Scientist: The target is an (S)-ureidoglycine aminohydrolase cupin domain-containing protein from Pseudomonadota.

Its sequence is: MISGDPKFRTWNVEEREGGLYAGIWESTPGKWRIVYDEWEFCHIVSGVSVVTEDGGQARTVKAGDSFVLRPGFKGSWEVLETTRKEYVIKL

The starting antibody Fv, numbered sequentially along each chain, is: VH: QVQLQQSGPDVVRPGVSVKISCKGSGYFSPHVLYHWVKQSHAKSLEWIGVITQLSGRTKYNQKFKGKAAITVDKSSSTAYLELARLTSEDSAIYYCASFELQTRDVYWGQGTSVTVSS VL: DIVLTQSPATLSVTPGDSVSLSCRASQTIGGRVHWYQQKSHESPRLLIKYEDELESGIPSRFSGSGSGTDFTLSINSVETEDFGMYFCQQLKILYLTFGAGTKLELK

Backbone model:
């Protein structure tokens, strides 16, 4: 399910009851499948990634971009240049 | 590769407690949750509870509150299940299963048999 | 809160038969179903994740499908090594829900 050898780092800034997480994430280049049960707000701090929904268009995301991934999303995340994002996740 | 290694089988007397370990390795990130699952001799699988490795926060199946206590040692990536005041109804195989948030993968330990002899 | 009902409880077949195992959720859960095989004295083995994604290393005779509340594991041309228990599981990050299982056995 993955190409490349991505290395992930996570800094968890906040965790609240009910599966609420906020933090910072970073990945080196690689591609992996994502299937979401959660809701996630993403803000890209640096790097370049491509998010692709199954049967849909690829979207390139880079510094300054914000977007939401919702329950039921199926697709892939590809890191082209080491990407850092700030996130809020509700499980 | 991700590996989960559970502690060996226990044969214990009624009324005591037992503590089972589950050591994980090979994760892509520290954002891991450890679930514990009981499998009785009738082959049903019952969820006991979960612990978040990073924070140590837990959530339990109501059926197991007061029976089970889940802890984690973040530095060794080891989750623990403690079962209190054992009776014969606690005899079962206990599995840990981990969920890695980044990869969305689930991994299972090999199981730990607990036998409460009368 | 969610109940997974598997049917039938036991399915007796001859090697070479094609079979379908059912898992019904008490509420809509989308594509959040995993399927496991468990043979005697072994831990559960993941076969299908997220309703229809075949796990790496699992033979292509296994497939998953479904929608909303009704999910199916299909085995094309059952082989002798396929006998055992099959469980469906709702994927929730903060808790697990299992069906009671379907036993696949030699007729």
């Amino acid at each position: 399910m993955i190409s490349g050898d991505p290395k992930f780092r996570t800094w968890n800034v906040e965790e609240r009851e009910g599966g609420l997480y906020a933090g910072i994430w970073e990945s080196t280049p690689g591609k992996w499948r994502i299937v979401y049960d959660e809701w996630e707000f993403c803000h890209i701090v640096s790097g370049v990634s491509v998010v692709t929904e199954d049967g849909g268009q690829a979207r390139t995301v880079k510094a300054g971009d914000s977007f939401v991934l919702r329950p039921g999303f199926k697709g892939s995340w590809e890191v082209l240049e080491t990407t850092r994002k700030e996130y809020v996740i509700k499980l | 590769q991700v590996q989960l290694q559970q502690s060996g089988p226990d044969v214990v007397r009624p009324g005591v407690s037992v503590k089972i370990s589950c050591k994980g390795s090979g994760y892509f990130s520290p954002h891991v949750l450890y679930h514990w699952v009981k499998q009785s001799h009738a082959k049903s699988l019952e969820w006991i509870g979960v612990i978040t490795q990073l924070s140590g926060r837990t959530k339990y199946n109501q059926k197991f509150k007061g029976k089970a206590a889940i802890t984690v040692d973040k530095s060794s990536s080891t989750a623990y299940l403690e079962l209190a005041r054992l009776t014969s109804e606690d005899s079962a195989i206990y599995y840990c299963a981990s969920f890695e948030l980044q990869t969305r993968d689930v991994y299972w330990g090999q199981g730990t048999s607990v036998t409460v002899s009368s | 809160d969610i109940v997974l009902t598997q049917s039938p409880a036991t399915l007796s077949v001859t090697p070479g038969d094609s079979v379908s195992l059912s898992c019904r959720a008490s509420q809509t859960i989308g594509g959040r179903v995993h399927w496991y095989q468990q043979k005697s004295h072994e831990s559960p083995r993941l076969l299908i994740k997220y309703e229809d994604e075949l796990e790496s290393g699992i033979p292509s005779r296994f497939s998953g499908s479904g929608s909303g509340t009704d999910f199916t594991l299909s085995i094309n041309s059952v082989e002798t090594e396929d006998f055992g228990m099959y469980f469906c599981q709702q994927l929730k990050i903060l808790y697990l829900t299992f069906g009671a299982g379907t036993k696949l056995e030699l007729k």

Colleague: All structures and binding effects here are predictions, not measurements, and may be mistaken.

Scientist: What does heavy-chain F28D, in CDR-H1, do?

Colleague: It ranks better than the start and becomes the reference, the design that further variants build on and are compared with. Aspartate lies against target F8, as phenylalanine does. Elsewhere, heavy-chain P30 gains contact with target T10, and heavy-chain R104 with target V35, so the benefit may be indirect.

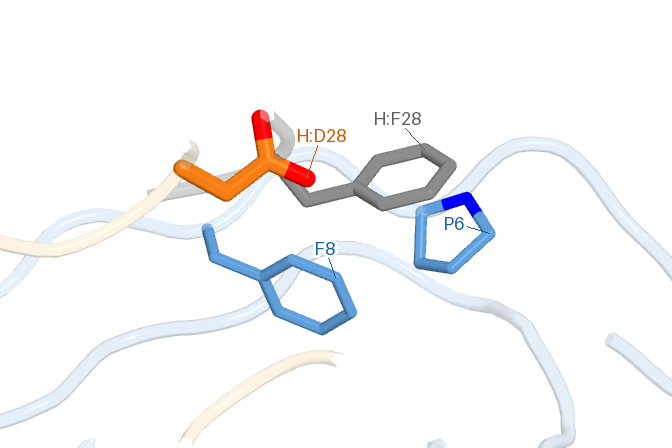
Heavy-chain F28D, with the old side chain gray, the new one orange, and target P6 and F8 blue. Only one of the repeated predictions is pictured each time, with dashes for its possible hydrogen bonds; the discussion ignores those that don't recur across predictions.

Scientist: And light-chain Y50T, in CDR-L2?

Colleague: That is computed to be unfavorable, so tyrosine stays. Threonine still touches target V35, but other contacts shift. Salt bridges form to target E38 and E40, while the heavy chain loses contacts with target F8, T10 and Y87. The larger ring may help set how the antibody sits.

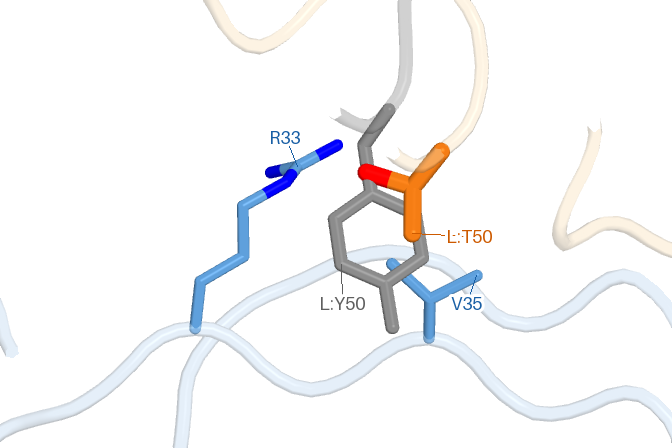
Light-chain Y50T beside target R33 and V35.

Scientist: How does heavy-chain H31F, in CDR-H1, fare?

Colleague: It is predicted to be neutral, and the reference stands. Histidine touches target Y21 and hydrogen-bonds to Y87, whereas phenylalanine rests against target T10, V13, Y21 and Y87. The wider packing may just offset losing that bond and the contact between heavy-chain L54 and target N12.

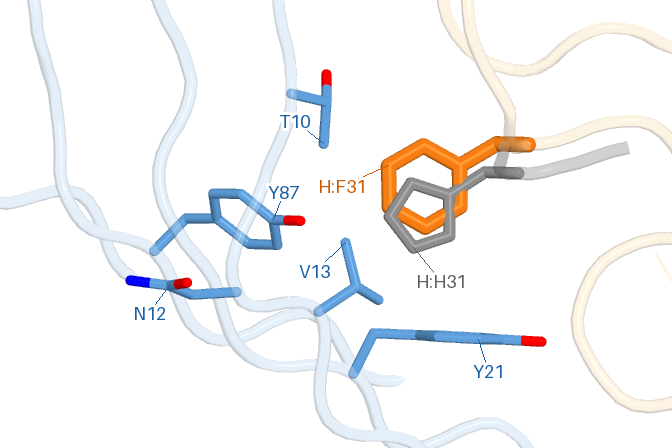
Heavy-chain H31F among target T10, V13, Y21 and Y87.

Scientist: What about heavy-chain Q102W, in CDR-H3?

Colleague: This variant is expected to be a stronger binder and becomes the reference. Glutamine touches target F8 and hydrogen-bonds to W25. Tryptophan spreads across target F8, W25, Y87 and I89 and hydrogen-bonds to T10. Its broad indole ring plausibly suits this largely aromatic patch while still offering a hydrogen-bond donor.

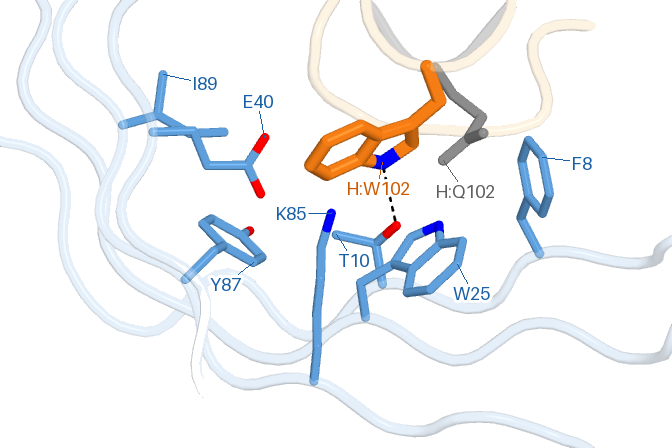
Heavy-chain Q102W with target F8, T10, W25, Y87 and I89.

Scientist: What happens with light-chain E53R, in CDR-L2?

Colleague: The calculation disfavors it, and glutamate is kept. Glutamate forms a salt bridge with target R33, whereas arginine puts a positive charge beside that same residue. Trading attraction for repulsion is the likely cost.

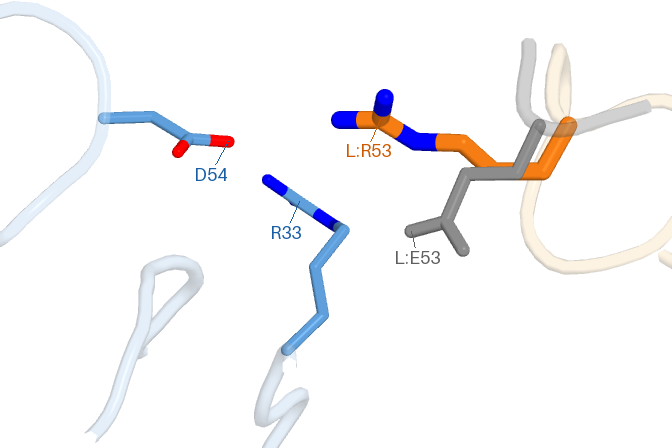
Light-chain E53R near target R33 and D54.

Scientist: And heavy-chain L101N, in CDR-H3?

Colleague: It ranks far worse and is dropped. Leucine only grazes target E38 and I89, yet with asparagine the antibody cannot be placed reliably on the target. Such slight contacts do not explain so large an effect.

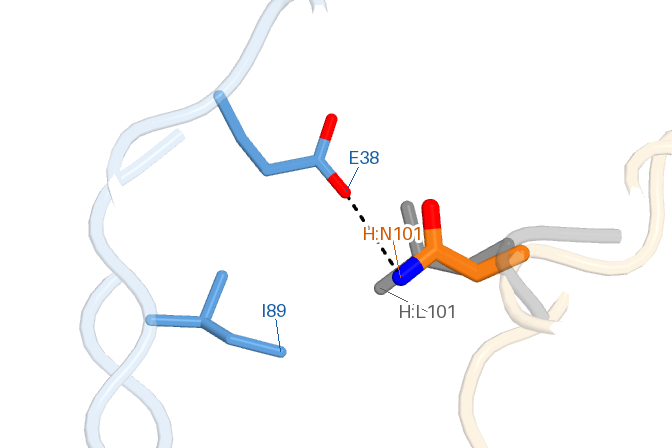
Heavy-chain L101N with target E38 and I89.

Scientist: What does light-chain R32Y do in CDR-L1?

Colleague: It is predicted to be strongly deleterious, so arginine remains. Arginine lies along target V35 and D37 and forms a salt bridge with D37. Tyrosine lacks that charge, which may matter on this acidic stretch, but its complex is too uncertain to describe.

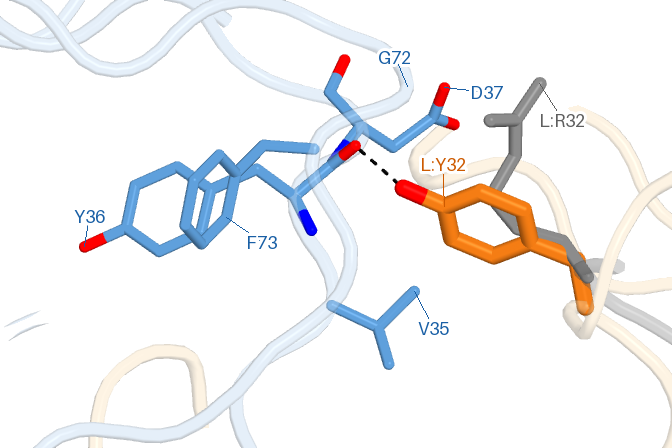
Light-chain R32Y beside target V35, Y36 and D37.

Scientist: How about heavy-chain D28I, back in CDR-H1?

Colleague: A weaker binder is expected, and the reference keeps aspartate. Aspartate by now only brushes target F8, and isoleucine makes no lasting contact. Heavy-chain H31 loses a hydrogen bond to target N12, but other interactions appear, so the contacts give no clear reason.

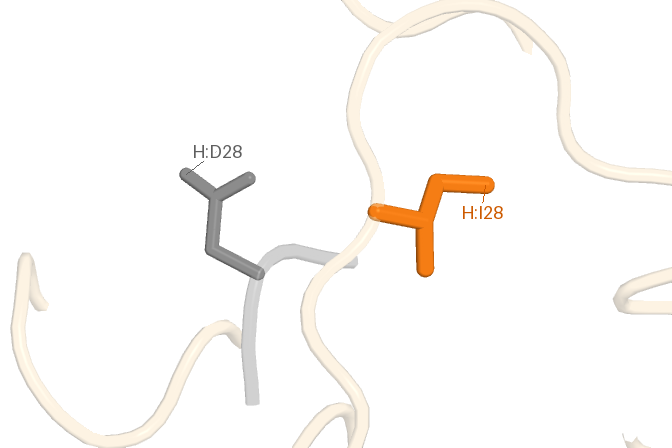
Heavy-chain D28I, with no target residue close enough to be drawn.

Scientist: What comes of heavy-chain S55N, in CDR-H2?

Colleague: The calculation favors it, making this the new reference. Asparagine keeps serine's hydrogen bond to target Y21 and adds packing against E15 and Y21. Heavy-chain H31, T52 and R57 also settle against target Y87, Y21 and G19, respectively. A slightly longer polar side chain seems to fill this site better.

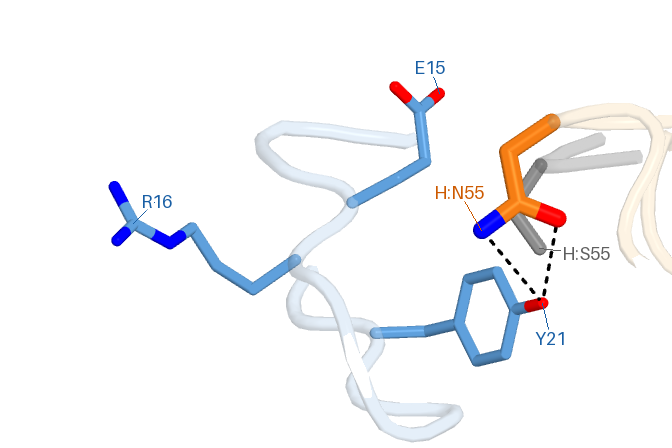
Heavy-chain S55N near target E15, R16 and Y21.

Scientist: And heavy-chain H31F on this reference?

Colleague: Here it is predicted to be beneficial and is carried forward. Phenylalanine gives up the hydrogen bond to target Y87, stays against Y21 and Y87, and reaches I89. Heavy-chain W102 also gains contact with target K85. The substitution is neutral before heavy-chain W102 and N55 arrive, so its value appears to depend on one or both.

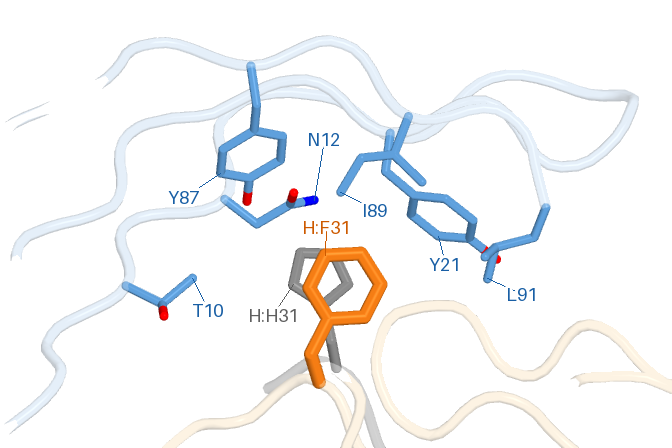
Heavy-chain H31F among target Y21, Y87, I89 and L91.

Scientist: What if heavy-chain W102Q restores the original CDR-H3 residue?

Colleague: That is computed to be highly unfavorable, and tryptophan stays. Without the ring that covers target F8, W25, K85, Y87 and I89, no dependable binding arrangement emerges. Earlier designs do dock with glutamine, suggesting that the interface has come to rely on tryptophan.

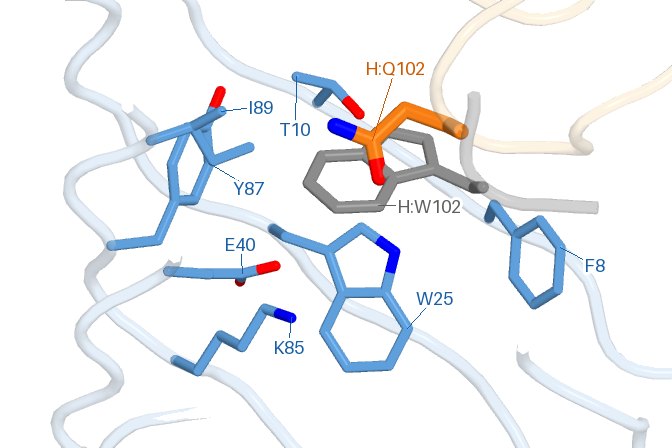
Heavy-chain W102Q with target F8, W25, K85, Y87 and I89.

Scientist: And restoring phenylalanine in CDR-H1 with heavy-chain D28F?

Colleague: The variant ranks far worse and is set aside. Aspartate skims target F8, while phenylalanine finds no stable partner. Heavy-chain F31 loses contact with target I89, and heavy-chain T52 and N55 lose their packing against target Y21. Position 28 may act through loop shape or solvent exposure more than direct contact.

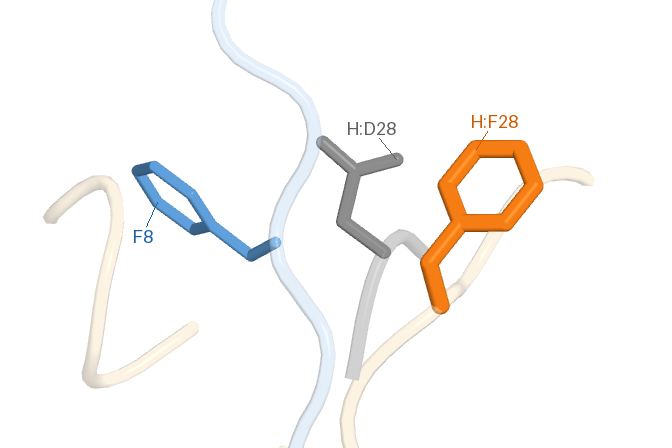
Heavy-chain D28F near target F8.

Scientist: How does light-chain I93L, in CDR-L3, compare?

Colleague: It ranks about the same, leaving the reference unchanged. Both isomers touch target D37 and E38 and make a backbone hydrogen bond with D37. Leucine loses contact with target L91, perhaps balanced by a salt bridge gained between light-chain R32 and target D37.

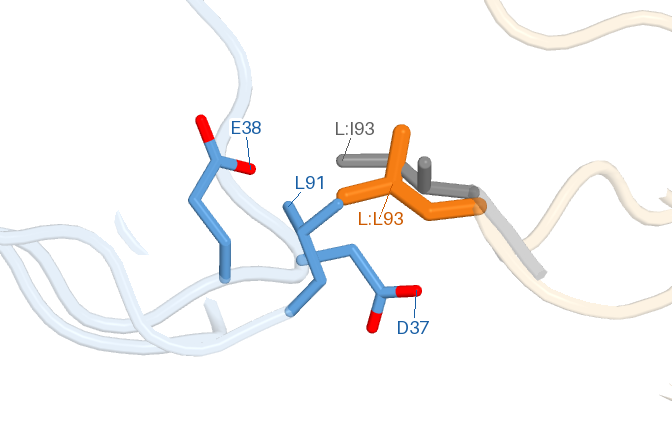
Light-chain I93L beside target D37, E38 and L91.

Scientist: And light-chain I93F?

Colleague: This one is disfavored by the calculation, so isoleucine is retained. Phenylalanine keeps the interactions with target D37 and E38 and loses target L91, which heavy-chain L101 now touches. Leucine loses that contact too without a net penalty, so the ring's bulk or shape may be the problem.

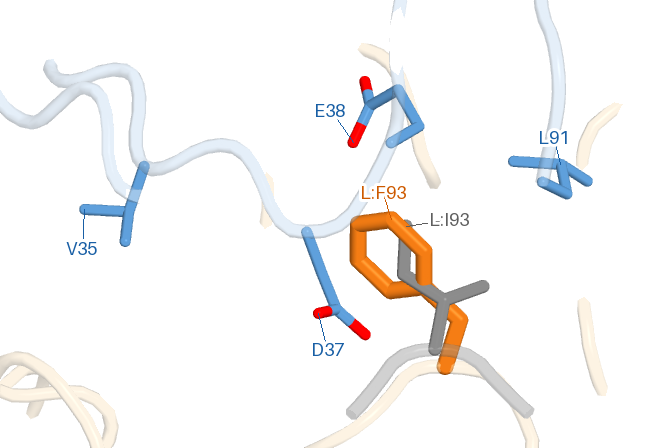
Light-chain I93F with target V35, D37, E38 and L91.

Scientist: What is the effect of heavy-chain T103W, in CDR-H3?

Colleague: The variant is expected to be a much weaker binder and is not kept. Threonine touches target F8, while tryptophan also reaches M1, P6 and W32. However, heavy-chain F31, T52 and R57 lose contact with target I89, Y21 and G19, respectively. The added bulk may pull the other loops out of place.

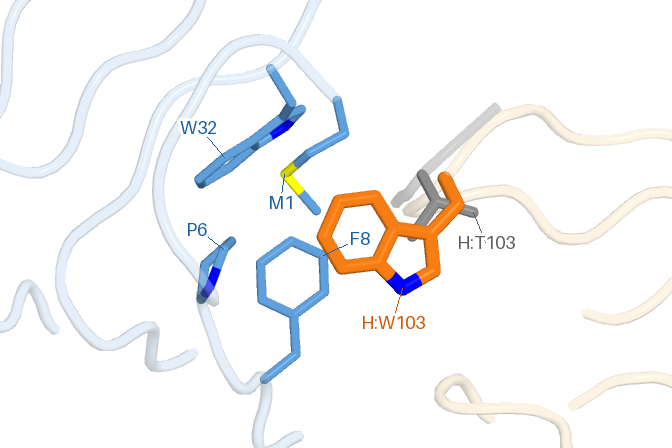
Heavy-chain T103W among target M1, P6, F8 and W32.

Scientist: What about heavy-chain N55V, in CDR-H2?

Colleague: It is predicted to be strongly deleterious, so asparagine stays. Valine still meets target E15 but neither touches nor hydrogen-bonds to Y21. Heavy-chain T52 also loses target Y21, and heavy-chain F31 loses target I89. Serine and asparagine both make the hydrogen bond, suggesting that it helps anchor this loop.

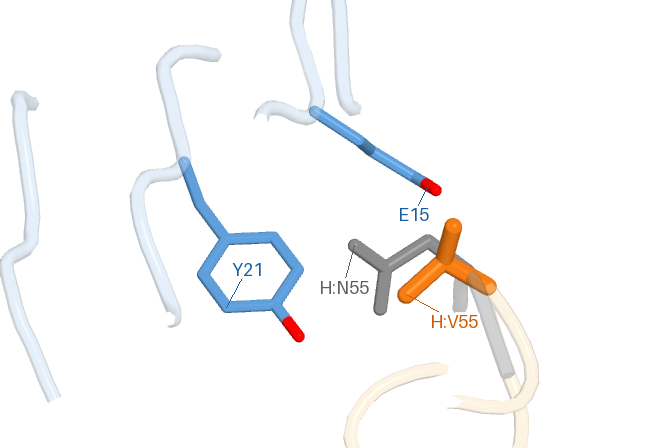
Heavy-chain N55V beside target E15 and Y21.

Scientist: Which design is best overall?

Colleague: The one carrying heavy-chain F28D, H31F, S55N and Q102W, with the light chain unchanged. It ranks far better than the start, and its interface is predicted with confidence.

Its sequence is: VH: QVQLQQSGPDVVRPGVSVKISCKGSGYDSPFVLYHWVKQSHAKSLEWIGVITQLNGRTKYNQKFKGKAAITVDKSSSTAYLELARLTSEDSAIYYCASFELWTRDVYWGQGTSVTVSS VL: DIVLTQSPATLSVTPGDSVSLSCRASQTIGGRVHWYQQKSHESPRLLIKYEDELESGIPSRFSGSGSGTDFTLSINSVETEDFGMYFCQQLKILYLTFGAGTKLELK

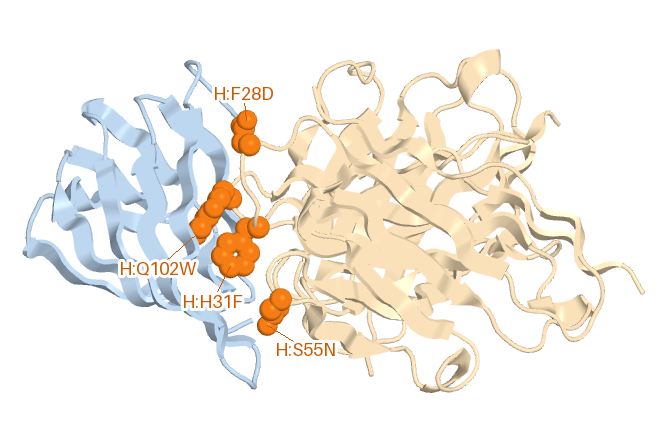
The whole final complex, with the target pale blue, the binder pale orange, and side chains that differ from the start as orange spheres.

Scientist: So what does this target want from a binder?

Colleague: The predictions favor aromatic rings over the target's F8, Y21, W25, Y87 and I89 surface: tryptophan at heavy-chain 102 and, with W102 and N55 present, phenylalanine at heavy-chain 31. They also favor asparagine at heavy-chain 55, which both touches and hydrogen-bonds to target Y21. Heavy-chain D28 and L101 are preferred despite making little contact.

On the charged side, the favored design sets light-chain E53 against target R33 and light-chain R32 near target D37. Heavy-chain R104 pairs with target E38, though no variant tests it. Light-chain 50 prefers tyrosine to threonine beside target V35, and light-chain 93 accepts isoleucine or leucine.

The predictions argue against a positive charge facing target R33, tyrosine at light-chain 32, hydrophobic replacements at heavy-chain 28 or 55, polar amides at heavy-chain 101 or 102, and large rings at heavy-chain 103 or light-chain 93. Extra packing appears most useful when the neighboring loops keep their own contacts.